# Fitting a nanobody to a bacterial carrier domain

How does a binder grip a surface where greasy side chains lie beside charged ones? Covering nonpolar groups releases ordered water, but covering a charge is costly unless a partner replaces the water it loses. That is the problem posed by this site on a bacterial carrier domain-containing protein.

Target sequence: MKEKIVAIIREMAAEYGWSVVSDFSDDTVLLESGLDSLGFAILVARLEEELQYDPFSMMDEPVYPRTLGEFVAVYERYAS

Starting nanobody (VHH): QVQLVESGGGSVQPGESLRLSCQASGRLGPPVSMAWYRQAPGKQRELVARIEYLGGLTYGDSAWGRFTISRDNTRNTVYLQMTSLNVEDTAVYYCNGEYLVDKYRAESAEYWGRGTQVTVSS

Co-folded model of the target and the binder:
């Protein structure tokens, strides 16, 4: 899961000319990684296209992941 | 096409509280941000509060310490909790939303509600 998410982030950065951190770990803070709110909205939309689900639309309580590890965990929780 | 509909406006006395709601409907991409603006007669429209996709918050000077923006699980409804209201808070409050419209071109669009009147008077 993490590897797929990071691959899509790097693909987006190359497409839009965004500067992102060179190394992604579970402790990477998302808002310090080089992505902004538009970037994260695009990331979620592309992940829905790739994975065929959107965990943010399925969750009972809103979760605002701060780190990459927390973001990945959201997707892993709803993976089938 | 996205529609934003505000509710919860009305008349209150100084020191009281109100909660505004804005519900988004239509064919929606992910919300990039949602915000409350207000406009008093003869004044420019001003930012009250904004909430970004990952929960980042921005408050205008007029709202500082008194108002709280939040949203529901679907991210299609945003709220403004207003406390310690005073006469200077009298305005039309507008919901604003920025929505993703093309994830491959990184394009978004901005939408506005019709507004809800808040009146603070003794």

Nothing here has been tested at the bench: the structures and all effects on binding come from a model. Residues are numbered sequentially along each chain, not by an antibody scheme. Each trial makes one mutation in the parent sequence, meaning the best design so far.

## Trial 1: G56L

What happens when CDR2's Gly56 gains a leucine side chain?

Prediction: Binding is essentially unchanged, and the parent sequence stays. Glycine has no steady target contact, whereas leucine packs against the target's Leu31, and the binder's Tyr53 picks up the target's Ala41. These additions bring no clear benefit.

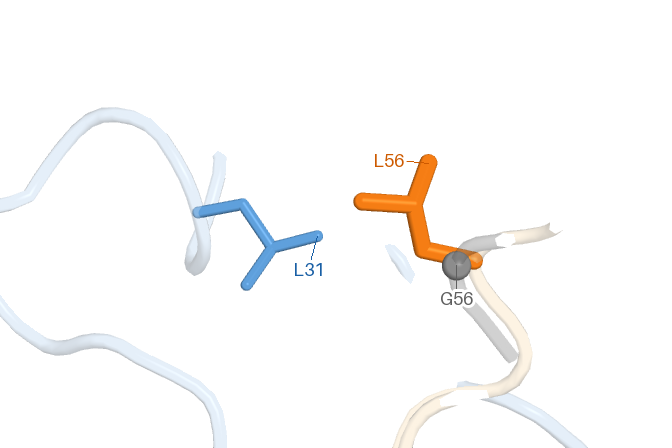
G56L beside target Leu31, with the old side chain gray, the new one orange and target residues blue. Here and below, any dashes link polar atoms that lie close in one sampled model; the text counts only contacts that most of the models share.

## Trial 2: G55N

How does asparagine compare with Gly55 in CDR2?

Prediction: The mutation is computed to be neutral and is not kept. Asparagine rests against the target's Tyr64, which glycine only grazes, while the binder's Lys103 loses its salt bridge to target Glu49.

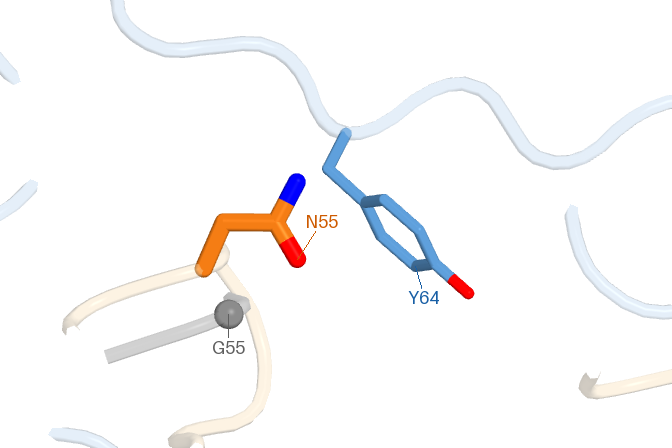
G55N beside target Tyr64.

## Trial 3: L100V

What does shortening CDR3's Leu100 to valine do?

Prediction: Binding barely moves, so leucine stays. Valine still meets the target's Ile42 and adds Ala41. The binder's Pro30 gains target Ala45, but its Lys103 loses the salt bridge. Either aliphatic residue seems to suit this nonpolar helix face.

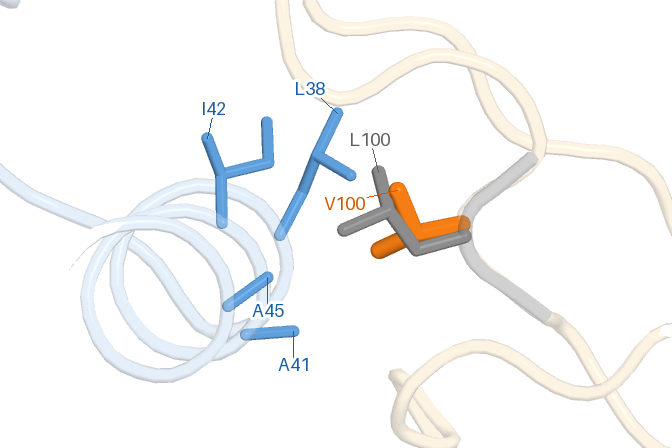
L100V with target Leu38, Ala41, Ile42 and Ala45.

## Trial 4: Y53K

What follows from exchanging CDR2's aromatic Tyr53 for lysine?

Prediction: Y53K is predicted to improve binding and joins the parent sequence. Tyrosine lies against the target's Phe40 and Val44. Lysine keeps Val44, adds Phe56, forms a salt bridge with Asp54 and hydrogen-bonds to Ser57. Its hydrocarbon stem probably suits the greasy surface while its amine reaches the polar rim.

Other contacts shift too. The binder's Leu54 moves from target Leu30 to Phe56, its Pro30 and Val32 gain Ala45 and Ala41 respectively, and its Lys103 loses packing against Arg46 and Glu49.

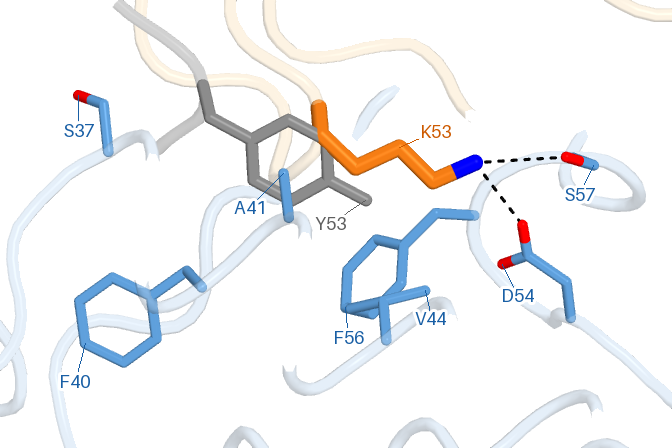
Y53K among target Phe40, Val44, Asp54, Phe56 and Ser57.

## Trial 5: P30V

Does it matter whether CDR1 carries Pro30 or valine?

Prediction: No real change is expected, and proline stays. Both touch the target's Ala45, so the ring appears unnecessary for this contact. The binder's Lys103 regains its packing against target Arg46 and Glu49, without evident benefit.

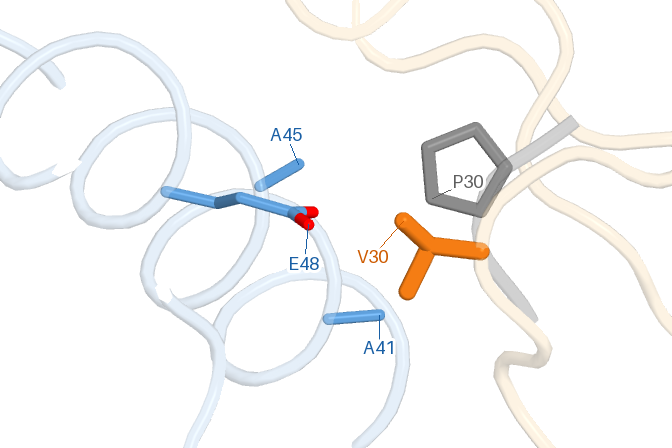
P30V near target Ala41, Ala45 and Glu48.

## Trial 6: K53R

How does arginine fare in place of CDR2's Lys53?

Prediction: The swap is computed to be strongly unfavorable, so lysine remains. Arginine keeps the salt bridge to the target's Asp54 but loses the Ser57 hydrogen bond and the packing against Val44 and Phe56. Positive charge alone seems insufficient, perhaps because the broad, flat guanidinium cannot sit where a compact amine does.

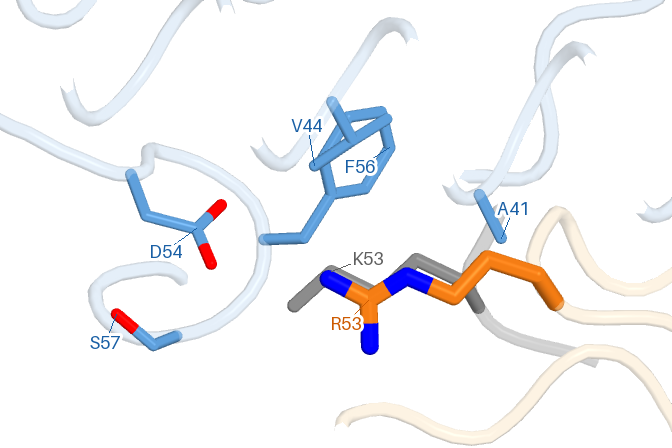
K53R with target Val44, Asp54, Phe56 and Ser57.

## Trial 7: P31V

What if CDR1's Pro31 becomes valine?

Prediction: The modelled effect on binding is negligible, and the mutation is dropped. Either residue merely brushes the target's Ala41, leaving little interface to gain or lose.

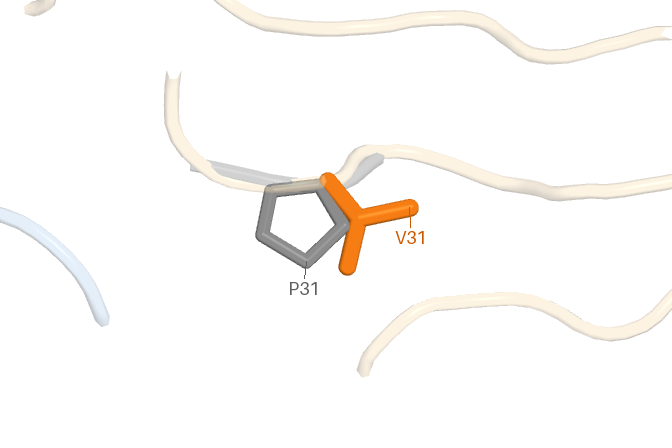
P31V, with no target residue near enough to be drawn.

## Trial 8: G56L

What does leucine do at CDR2's Gly56 with Lys53 in the parent sequence?

Prediction: G56L is predicted to improve binding greatly and is carried forward. Glycine hardly reaches the target's Tyr64, but leucine packs against both Tyr64 and Leu31. The binder's Glu52 gives up its hydrogen bond to target Ser37.

In trial 1, the same leucine meets only Leu31. The two backgrounds differ solely at binder position 53, so Lys53 plausibly positions the loop where leucine can cover both hydrophobic partners.

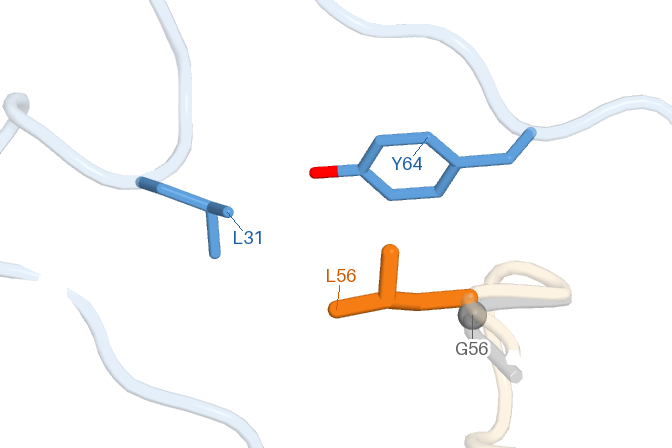
G56L with target Leu31 and Tyr64.

## Trial 9: G55N

What does asparagine do at CDR2's Gly55 alongside Lys53 and Leu56?

Prediction: The mutation is computed to be favorable and enters the parent sequence. Glycine only skims the target's Pro62 and Tyr64. Asparagine packs against Pro62, Val63 and Tyr64 and hydrogen-bonds to the Val63 backbone. A short amide is a natural partner for exposed loop backbone. Since trial 2 shows no gain, the benefit appears to depend on one or both neighboring mutations.

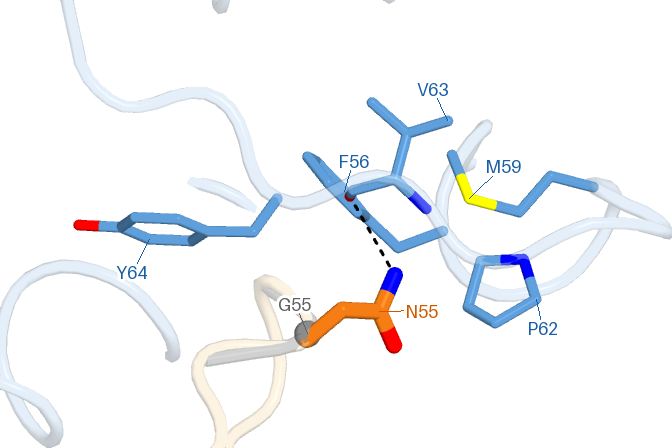
G55N with target Pro62, Val63 and Tyr64.

## Trial 10: L56P

What is the effect of proline at CDR2's Leu56?

Prediction: L56P is predicted to impair binding severely, and leucine is retained. Leucine lies against the target's Leu31 and Tyr64, but the proline variant cannot be placed reliably, so its contacts are unknown. Proline restricts the backbone and lacks an amide hydrogen, which may distort the loop.

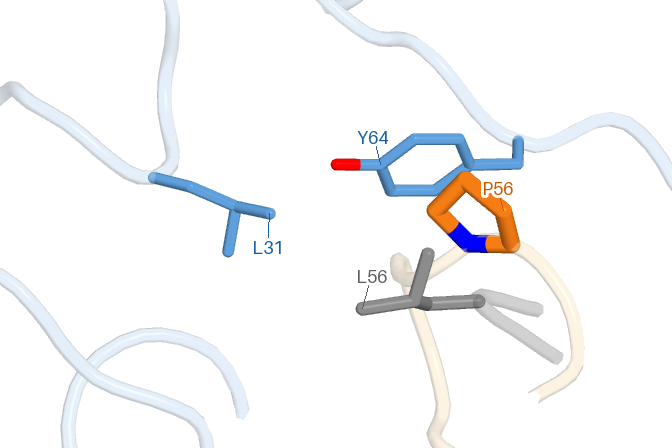
L56P laid onto the parent's pose, with target Leu31 and Tyr64.

## Trial 11: K103S

How does trading CDR3's Lys103 for serine play out?

Prediction: Computed binding holds about level, and lysine stays. Serine replaces the salt bridge to the target's Glu49 with a hydrogen bond and keeps the backbone hydrogen bond to Arg46. The backbone bond to Tyr16 and packing against Ala45 disappear. A neutral polar group apparently serves as well as a charge here.

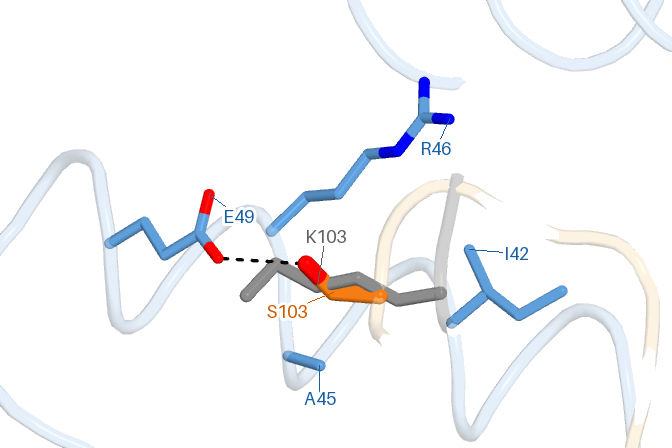
K103S with target Ala45, Arg46 and Glu49.

## Trial 12: V32F

What comes of enlarging CDR1's Val32 to phenylalanine?

Prediction: V32F is predicted to impair binding and is discarded. Both residues contact the target's Ser37, Leu38 and Ala41. Elsewhere, the binder's Pro30 loses target Ala45, its Lys53 loses Ala41, and its framework Asn73 loses a hydrogen bond to the Phe56 backbone, although its Lys103 gains packing against Arg46. The ring may wedge the surfaces apart.

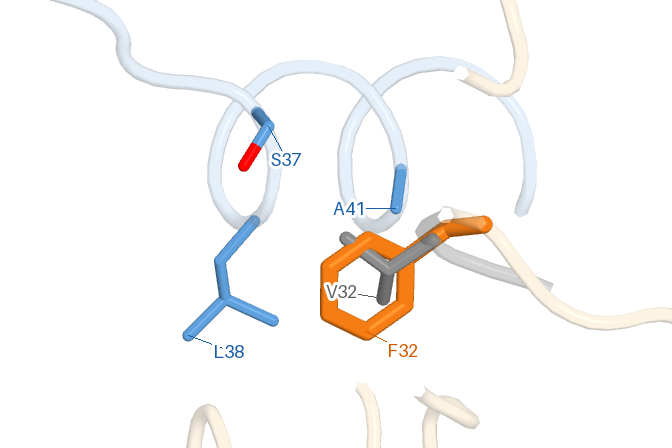
V32F against target Ser37, Leu38 and Ala41.

## Trial 13: K53W

How does tryptophan compare with CDR2's Lys53?

Prediction: The change is computed to be highly unfavorable, so lysine stays. Tryptophan packs against the target's Ser37, Phe40, Val44 and Phe56, but gives up Ala41, the Asp54 salt bridge and the Ser57 hydrogen bond. The binder's Leu54 shifts from target Phe56 and Tyr64 to Leu30 and Leu31, its Val32 loses Ala41, and its Glu52 regains the bond to Ser37.

Tyrosine, arginine and tryptophan all lack lysine's combination of packing, salt bridge and hydrogen bond, which may be why each fares worse.

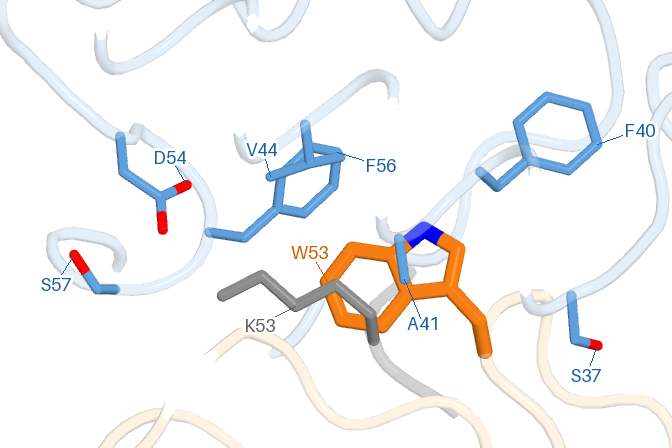
K53W among target Phe40, Val44, Asp54, Phe56 and Ser57.

## Trial 14: Y104F

What happens when CDR3's Tyr104 loses its hydroxyl to become phenylalanine?

Prediction: The mutation is computed to be neutral, and tyrosine remains. The hydrogen bond to the target's Glu49 and packing against Arg46 vanish, while the backbone hydrogen bond to Tyr16 survives. The lost contacts seem to contribute little.

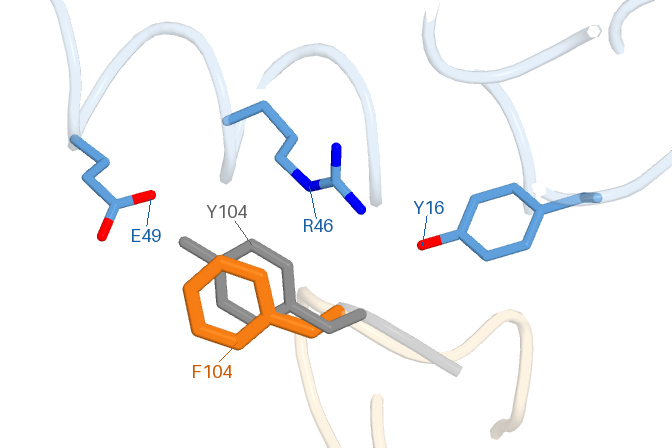
Y104F with target Tyr16, Arg46 and Glu49.

## Trial 15: Y104V

What if valine replaces Tyr104 in CDR3?

Prediction: Expected binding is much the same, so the parent sequence stands. Valine likewise keeps only the backbone bond to the target's Tyr16, and the binder's Lys103 loses its backbone bond to target Arg46. Even the aromatic ring appears dispensable.

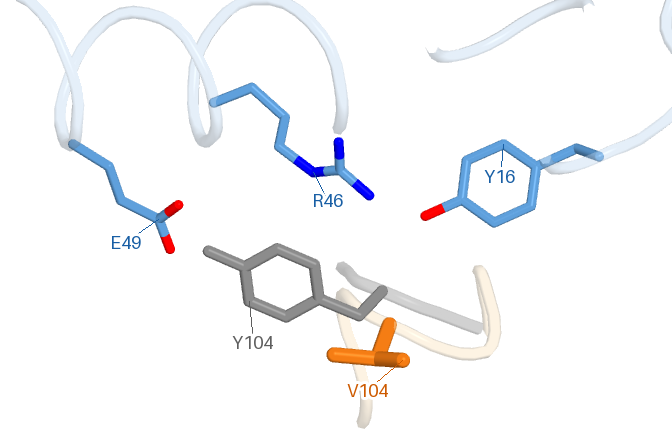
Y104V with target Tyr16, Arg46 and Glu49.

## Trial 16: R105K

How does lysine compare with CDR3's Arg105?

Prediction: No appreciable effect on binding is computed, and arginine stays. Both residues are positive and make only glancing contact with the target's Tyr16.

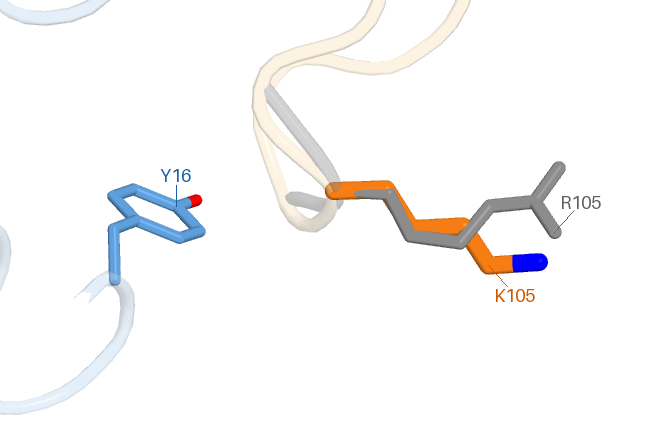
R105K near target Tyr16.

## The design with Y53K, G55N and G56L

The best design overall comes from trial 9 and carries these three CDR2 mutations. Its interface is modelled with confidence, and it is predicted to bind far better than the starting nanobody.

Final sequence: QVQLVESGGGSVQPGESLRLSCQASGRLGPPVSMAWYRQAPGKQRELVARIEKLNLLTYGDSAWGRFTISRDNTRNTVYLQMTSLNVEDTAVYYCNGEYLVDKYRAESAEYWGRGTQVTVSS

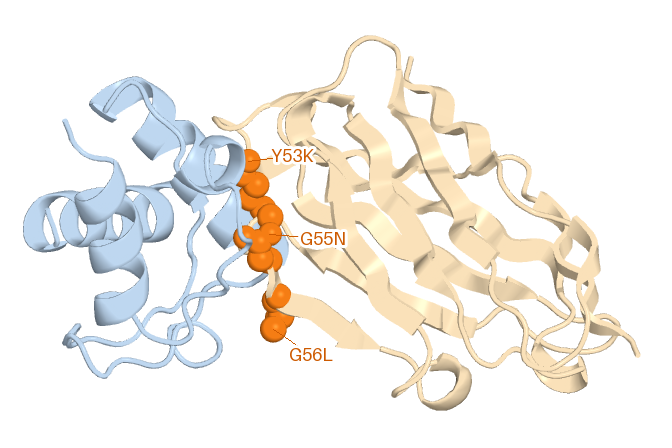
The final complex, with the target pale blue, the binder pale orange and the mutated side chains as orange spheres.

## What this target wants

The predictions favor a CDR2 whose residues work together. Binder position 53 prefers lysine, which crosses the target's Ala41 and Val44 to reach Asp54 and Ser57. With that in place, leucine at 56 covers target Leu31 and Tyr64, and asparagine at 55 bonds to the Val63 backbone. The binder's Leu54, never varied, sits among target Phe40, Phe56, Tyr64 and Phe71.

Along the target's helix, modest nonpolar side chains suit binder positions 30, 32 and 100. CDR3 positions 103 and 104 tolerate the substitutions tried, each retaining a backbone hydrogen bond, while 31 and 105 hardly engage the target.

The predictions argue against arginine or aromatic rings at binder position 53, phenylalanine at 32 and proline at 56. They also favor retesting neutral mutations after a neighbor changes, since the same side chain can then find new partners.